Designing a minibinder for bacterial methylated-DNA--[protein]-cysteine S-methyltransferase

Target sequence: MQEISFKYNIFLTAWGWAGLVAGQEGLRILVLPEERKEDVLVKIKKELKYNNLIEEKGGWEDLIKDIKEYFTGKKVDFSNWQLDLNEYTDFQKSILQIVKKIPYGKIQTYKKVAEAANYPKAYRAVGNTMAHNPIPLIIPCHRVIGSNGKLVGFSASGGIVLKQKMLDLESEIQAK

Starting binder sequence: QETEEEEETRPLQAVIAFRINLIKSQLAKGRLAKAKDASEALLRFMAKNGQEDPAKSAFLRDVVAR

Structure prediction before any mutation:
Amino acid sequence: MQEISFKYNIFLTAWGWAGLVAGQEGLRILVLPEERKEDVLVKIKKELKYNNLIEEKGGWEDLIKDIKEYFTGKKVDFSNWQLDLNEYTDFQKSILQIVKKIPYGKIQTYKKVAEAANYPKAYRAVGNTMAHNPIPLIIPCHRVIGSNGKLVGFSASGGIVLKQKMLDLESEIQAK
Amino acid sequence: QETEEEEETRPLQAVIAFRINLIKSQLAKGRLAKAKDASEALLRFMAKNGQEDPAKSAFLRDVVAR
């Protein structure tokens, strides 16, 4: 039975073109800034194997405003947005919920995230979950790093470079 | 109604202006490496979005060359 329709919006931020996709339970996908609008749509289609896509410009104004503000360097708290995580395992959901609570300008290690989830030896699996995070920024996987401070894996285009850029943005605000 | 390209030009120019101001701020703070990287990225962004501007491009290329 086909009952799922994905509404999406592509919008401009200071760092380039971003996109969002609503599922039935809440926000399902966030595409971090790309250089071209077309690149965002390609990524949305790649993330959604089932492709009933409807472009919808309205209904997102508050979230889009917050995302735009984040990329201008303002402190924004995304922790209360409703997310659609129905395709994830209970383990993956517990990891994502822990990471969702990491505040702006703070970091955690993969080890600490695994410990908080009651799986203290599962830090590689935490890394895999973060690398496939469909909703970066809102679930702030860029705030999770290796114990030695090294960056590992990132779901967005630009990979580790984008992750470092986001950490640098947040670090500049916290130093003030 | 304007074409899709024309409707996107005003927001694109606002973003470009904002990023140029950030680059100028980085230069004023002595952050040359960051200003050069940001200038290269902005030149690519402008080219890929059809927003070439001779004065802005000349400024950005000058920053890259320092």

Every structure and every effect on binding described here comes from computation, not from measurement in the lab.

1. What happens when the starting binder, our first parent sequence, takes the changes E8L, L12K and R44T? The mutant is predicted to destabilize the complex severely. In the parent, binder E8 on helix 1 forms a salt bridge with target K37, binder L12 rests against the target's own L12 and W17, and binder R44 on helix 2 pairs with target E35. The mutant cannot be placed reliably on the target, so its contacts are unknown. Removing the paired charges and putting lysine against a hydrophobic patch could each be costly. The parent sequence stays.

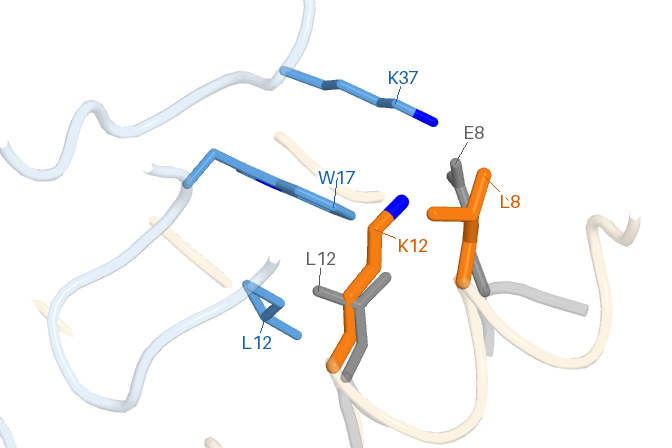
Binder changes E8L and L12K, overlaid on the parent's pose near target L12, W17 and K37, with old side chains in gray, new ones in orange and target residues in blue. Here and below, any dashes link polar atoms that lie close in one sampled model; the text follows the consensus of the predictions, so the two can differ.

2. How does the binder fare with E8T, R19W and K48R? These changes are predicted to destabilize the complex greatly, and they are dropped. Threonine cannot reproduce the salt bridge from binder E8 to target K37. Tryptophan adds a broad ring where binder R19 only grazes target A14 and W15, while arginine keeps the positive charge that binder K48 offers to target E35. The lost salt bridge is a plausible cause, but there is no dependable bound structure in which to check it.

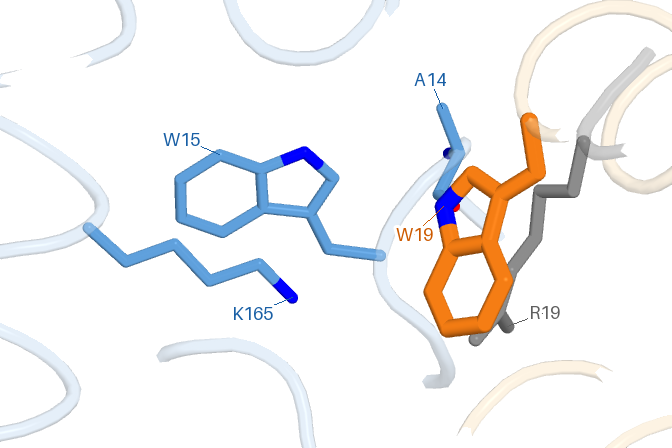
Binder change R19W, with target A14, W15 and K165.

3. Suppose K48R is paired with A41D: what follows? This pair is predicted to stabilize the complex, and the mutant becomes the parent sequence. Like the lysine before it, binder R48 lies against target E35 and R36 and forms a salt bridge with E35. Binder A41 has no consistent partner, whereas D41 just reaches target K165, so attraction between opposite charges may contribute. Neither change can take the credit alone, though the result suggests that K48R by itself does not explain the previous mutant's loss.

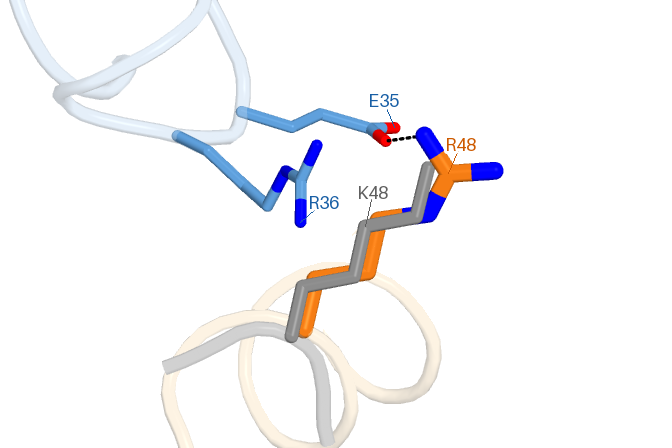
Binder change K48R, with target E35 and R36.

4. What do E8R and F45I do to this parent? Together they are predicted to destabilize the complex sharply, and neither is kept. Binder E8 lies against target W17 and pairs with target K37, so arginine would turn an attraction into a likely repulsion. Binder F45 now only brushes target L12, G16, W17 and E35, and isoleucine, which branches close to the backbone, may fit that space poorly. Both explanations are inferences, since the mutant has no well-defined position on the target.

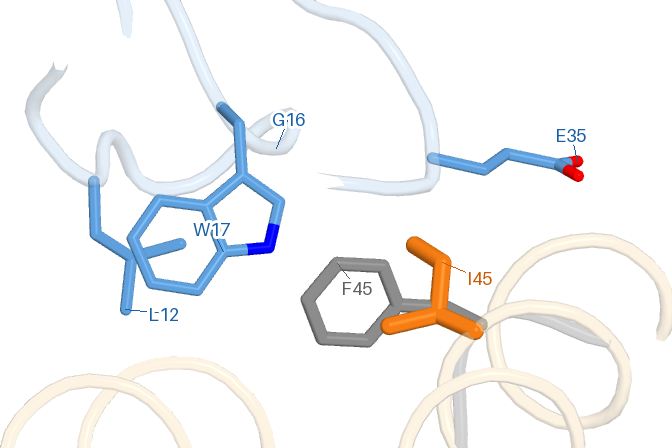
Binder change F45I, overlaid on the parent's pose beside target L12, G16, W17 and E35.

5. What comes of placing L12A and F18V together on helix 1? The mutant is predicted to destabilize the complex by a wide margin and is set aside. In the parent, binder L12 covers target L12 and W17, while the ring of binder F18 sits against target A14 and T72. Both replacements are still hydrophobic, but they are smaller, and no trustworthy binding arrangement emerges. They probably fall short of surfaces that the larger side chains shield from water.

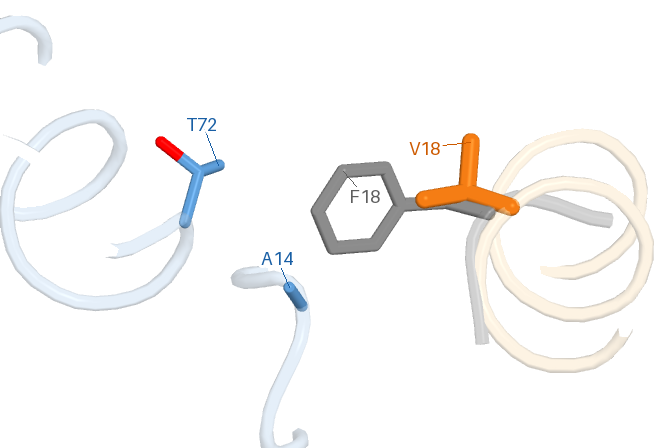
Binder change F18V, overlaid on the parent's pose next to target A14 and T72.

6. Where do E40R, D41E and K56I lead? They are predicted to leave the stability of the complex about the same, so the parent sequence stands. Binder positions 40 and 56 have no lasting contact with the target before or after. The longer E41 turns the light touch of D41 into a salt bridge with target K165, and binder R48 gains one with target D39. These added contacts do not explain the flat result, although salt bridges exposed to water often bring little net benefit.

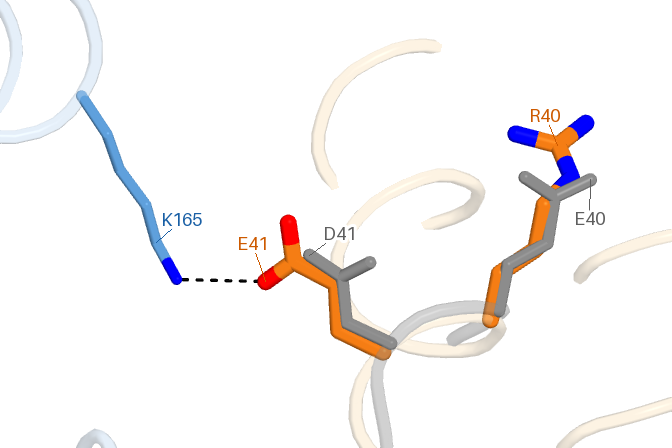
Binder changes D41E and E40R, with target K165.

7. How does the complex respond to E7K, R19W and Q26R? The trio is predicted to destabilize it heavily and is not carried forward. Binder E7 and Q26 have no regular target partners, and binder R19 only skims target A14 and W15, yet the mutant finds no reliable placement. The parent's contacts do not account for so large a loss. Added positive charge on helix 1 and the bulk of tryptophan are both possible contributors.

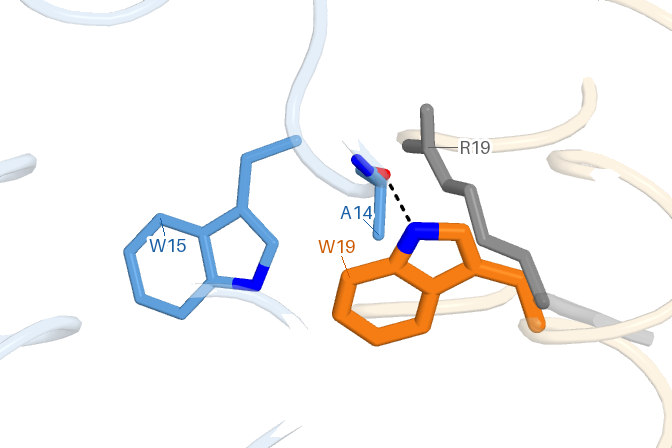
Binder change R19W, with target A14 and W15.

8. What would you expect from V15S, K34Y and R48H? This mutant is predicted to destabilize the complex strongly, leaving the parent in place. Binder V15 nestles against target L12 and A14, a nonpolar setting that should suit a small polar serine less well. Binder K34 and R48 form salt bridges with target E172 and E35, respectively, and neither tyrosine nor a mostly neutral histidine supplies the same charge. The mutant's own contacts are uncertain, and any of these changes could be responsible.

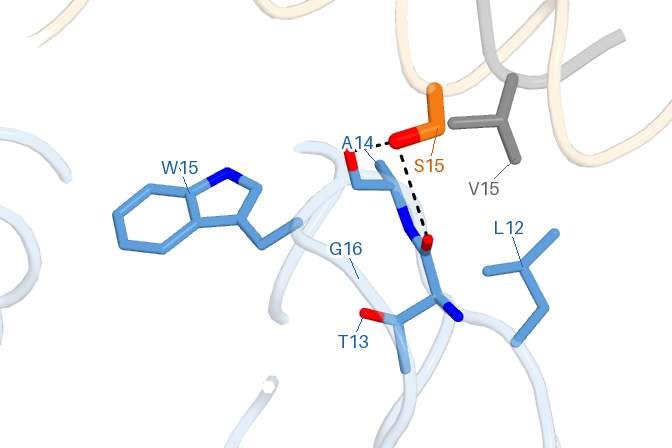
Binder change V15S, with target L12, T13, A14, W15 and G16.

9. And what if L12F and V15Y put aromatic rings on helix 1? The pair is predicted to destabilize the complex drastically and is discarded. In the parent, binder L12 and V15 both meet target L12, with the former also reaching target W17 and the latter target A14. No convincing bound structure is available for the mutant, but rigid rings may crowd this patch. Smaller, polar and larger replacements at these positions have all appeared in losing mutants, which suggests a close fit, although none is tested alone.

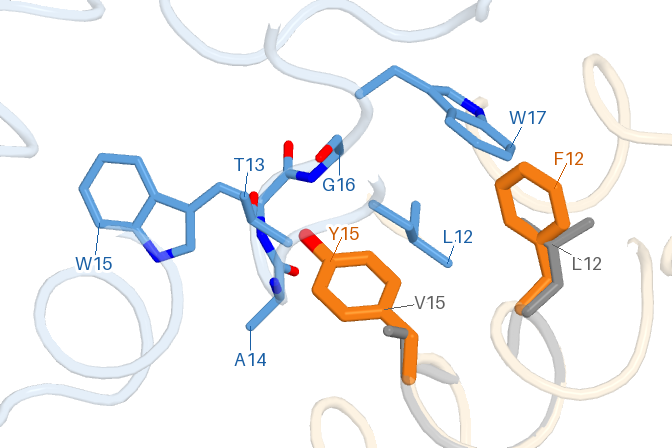
Binder changes V15Y and L12F, overlaid on the parent's pose along the target stretch from L12 to W17.

10. What is the effect of K34N, R44Y and N49Y, all on helix 2? They are predicted to destabilize the complex severely, so the parent is retained. Binder K34 pairs with target E172 and binder R44 with target E35, and both replacements are uncharged. Binder N49 hydrogen bonds to target W17 and to the backbone of target E35. Such bonds depend on distance and direction, and a much longer tyrosine is unlikely to preserve them, though the mutant's placement is too uncertain to tell.

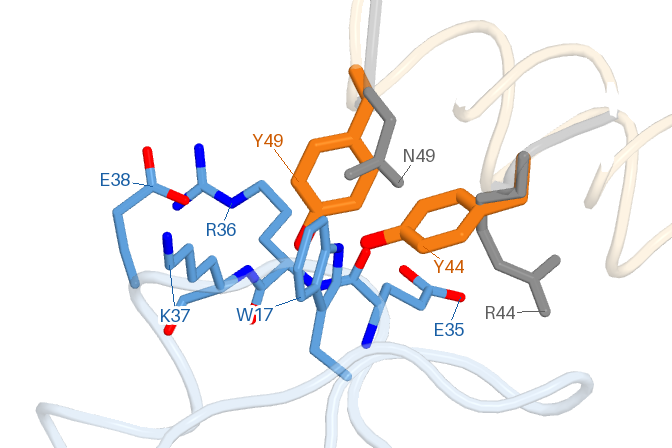
Binder changes N49Y and R44Y, overlaid on the parent's pose near target W17, E35, R36 and K37.

11. How do L12K, F18W and F45V play out? The combination is predicted to destabilize the complex greatly and goes no further. Lysine again brings a charge to where binder L12 meets target L12 and W17. Tryptophan may be too large for the place of binder F18 against target A14 and T72, and valine shortens the lightly engaged side chain at binder position 45. With no credible bound arrangement, the effects cannot be separated, but the result fits a preference for leucine at binder position 12.

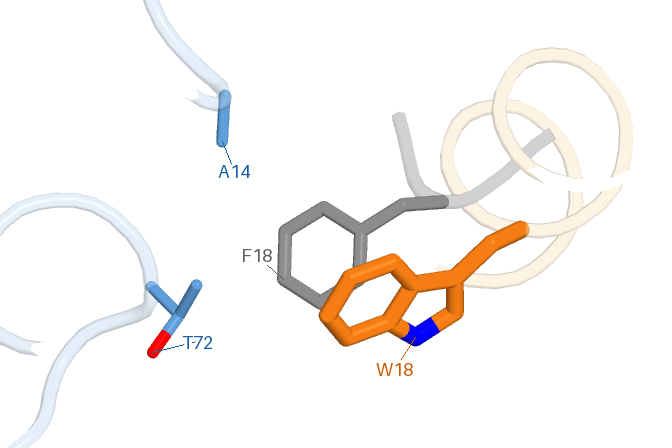
Binder change F18W, overlaid on the parent's pose beside target A14 and T72.

12. What about P11E, F45L and A55E? This mutant is predicted to stabilize the complex greatly, and it becomes the parent sequence. Where binder F45 makes only glancing contacts, L45 settles against target E35. Leucine suits helices and branches farther from the backbone than isoleucine or valine, which may distinguish it from the earlier replacements here. Binder position 11 still only grazes target L12, and position 55 still has no steady partner. Even so, replacing proline could firm up helix 1, and the glutamates alter the binder's overall charge, so the gain cannot be assigned to F45L alone.

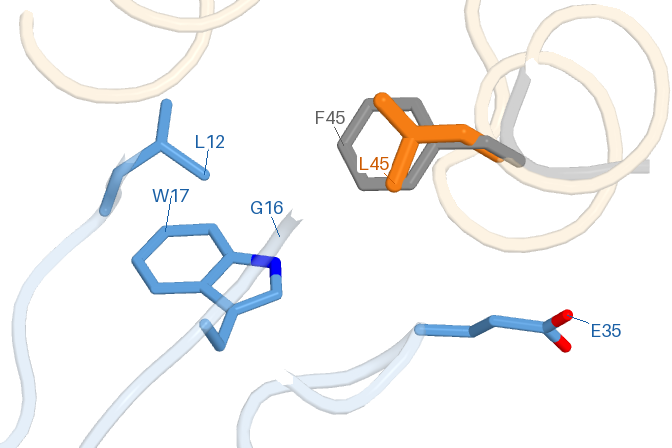
Binder change F45L, with target L12, G16, W17 and E35.

13. On this parent, what do E5A, R19W and Q26R bring? They are predicted to neither stabilize nor destabilize the complex appreciably, and they are not adopted. Binder R19 now hydrogen bonds to the backbone of target A14, and W19 keeps such a bond while also leaning on that residue. Binder positions 5 and 26 remain without stable contacts. Elsewhere, binder E4 and R31 gain salt bridges with target K37 and E172, respectively, while binder L45 loses its packing against target E35, so gains and losses may cancel. R19W and Q26R are thus tolerated here, and the loss in mutant 7 may reflect E7K or the different parent.

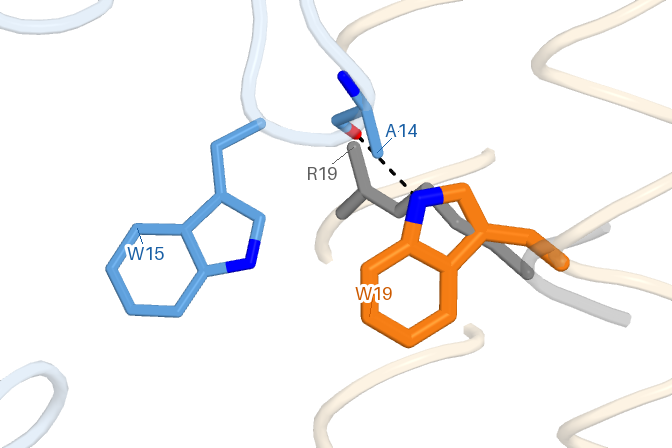
Binder change R19W, beside target A14 and W15.

14. Which way do R19F and N49G move the design? The two are predicted to destabilize the complex sharply, and the parent stays. Unlike arginine or tryptophan, phenylalanine has no side-chain donor for a hydrogen bond to the backbone of target A14. Glycine removes the amide that links binder N49 to target W17 and the E35 backbone, and it may also loosen helix 2. The mutant has no dependable placement, so lost hydrogen bonding is a likely explanation rather than a demonstrated one.

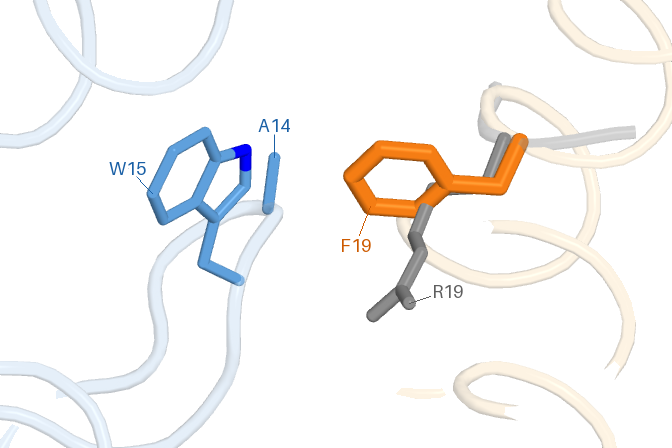
Binder change R19F, overlaid on the parent's pose near target A14 and W15.

15. What results from E4N, K34R and N49L? The mutant is predicted to destabilize the complex strongly and is not kept. Asparagine removes the charge that pairs binder E4 with target K57, whereas arginine at binder position 34 could in principle still pair with target E172. Leucine is close to binder N49 in size but cannot make its hydrogen bonds to target W17 and the E35 backbone. The new contacts cannot be read with confidence. Still, tyrosine, glycine and leucine at position 49 all accompany large losses, which points to a role for the amide without isolating it.

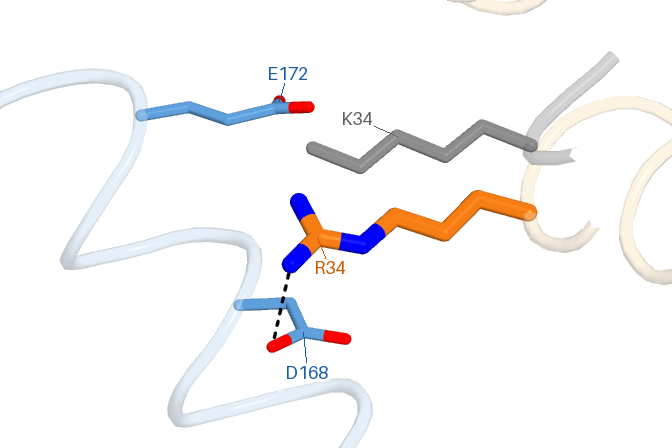
Binder change K34R, with target D168 and E172.

The best design overall is mutant 12, which carries P11E, A41D, F45L, K48R and A55E. Relative to the starting binder, it is predicted to stabilize the complex greatly, and its interface is modelled with confidence.

Final binder sequence: QETEEEEETRELQAVIAFRINLIKSQLAKGRLAKAKDASEDLLRLMARNGQEDPEKSAFLRDVVAR

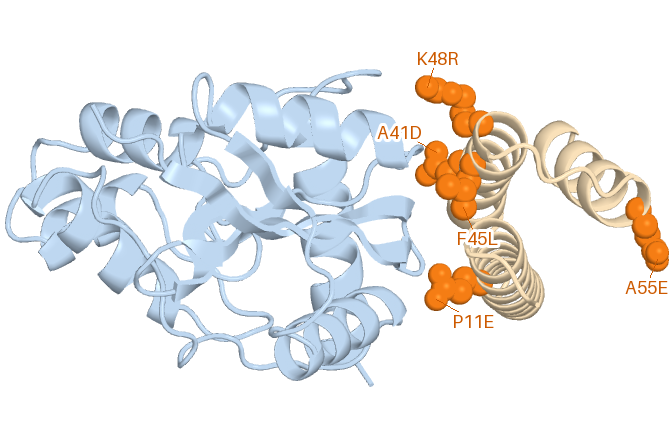
The whole final complex, with the target in pale blue, the binder in pale orange and the side chains that differ from the start as orange spheres.

Against this target, the predictions favor a closely fitted hydrophobic face on helix 1. Binder L12 and V15 provide medium-sized aliphatic side chains for the patch formed by target L12, A14 and W17, and binder F18 lays a ring against target A14 and T72. On helix 2, they favor leucine at position 45 against target E35, and asparagine at position 49 to hydrogen bond with target W17 and the E35 backbone. Binder position 19 can hold arginine or, in the final background, tryptophan, each able to donate a hydrogen bond to the backbone of target A14.

Around that center, the predictions favor complementary charges. Acidic binder residues E4, E8 and D41 face target K57, K37 and K165, respectively. Among the basic ones, binder K34 faces target E172, binder R44 faces target E35, and binder R48 reaches target E35 and D39. The match is imperfect, since binder K29 lies near target K176 and binder R48 near target R36, and extra salt bridges do not always bring a predicted gain. Because every mutant combines changes, these preferences remain inferences. They argue against shrinking, enlarging or adding polarity to binder positions 12, 15 and 18, placing isoleucine or valine at position 45, replacing N49, and removing or reversing the paired charges.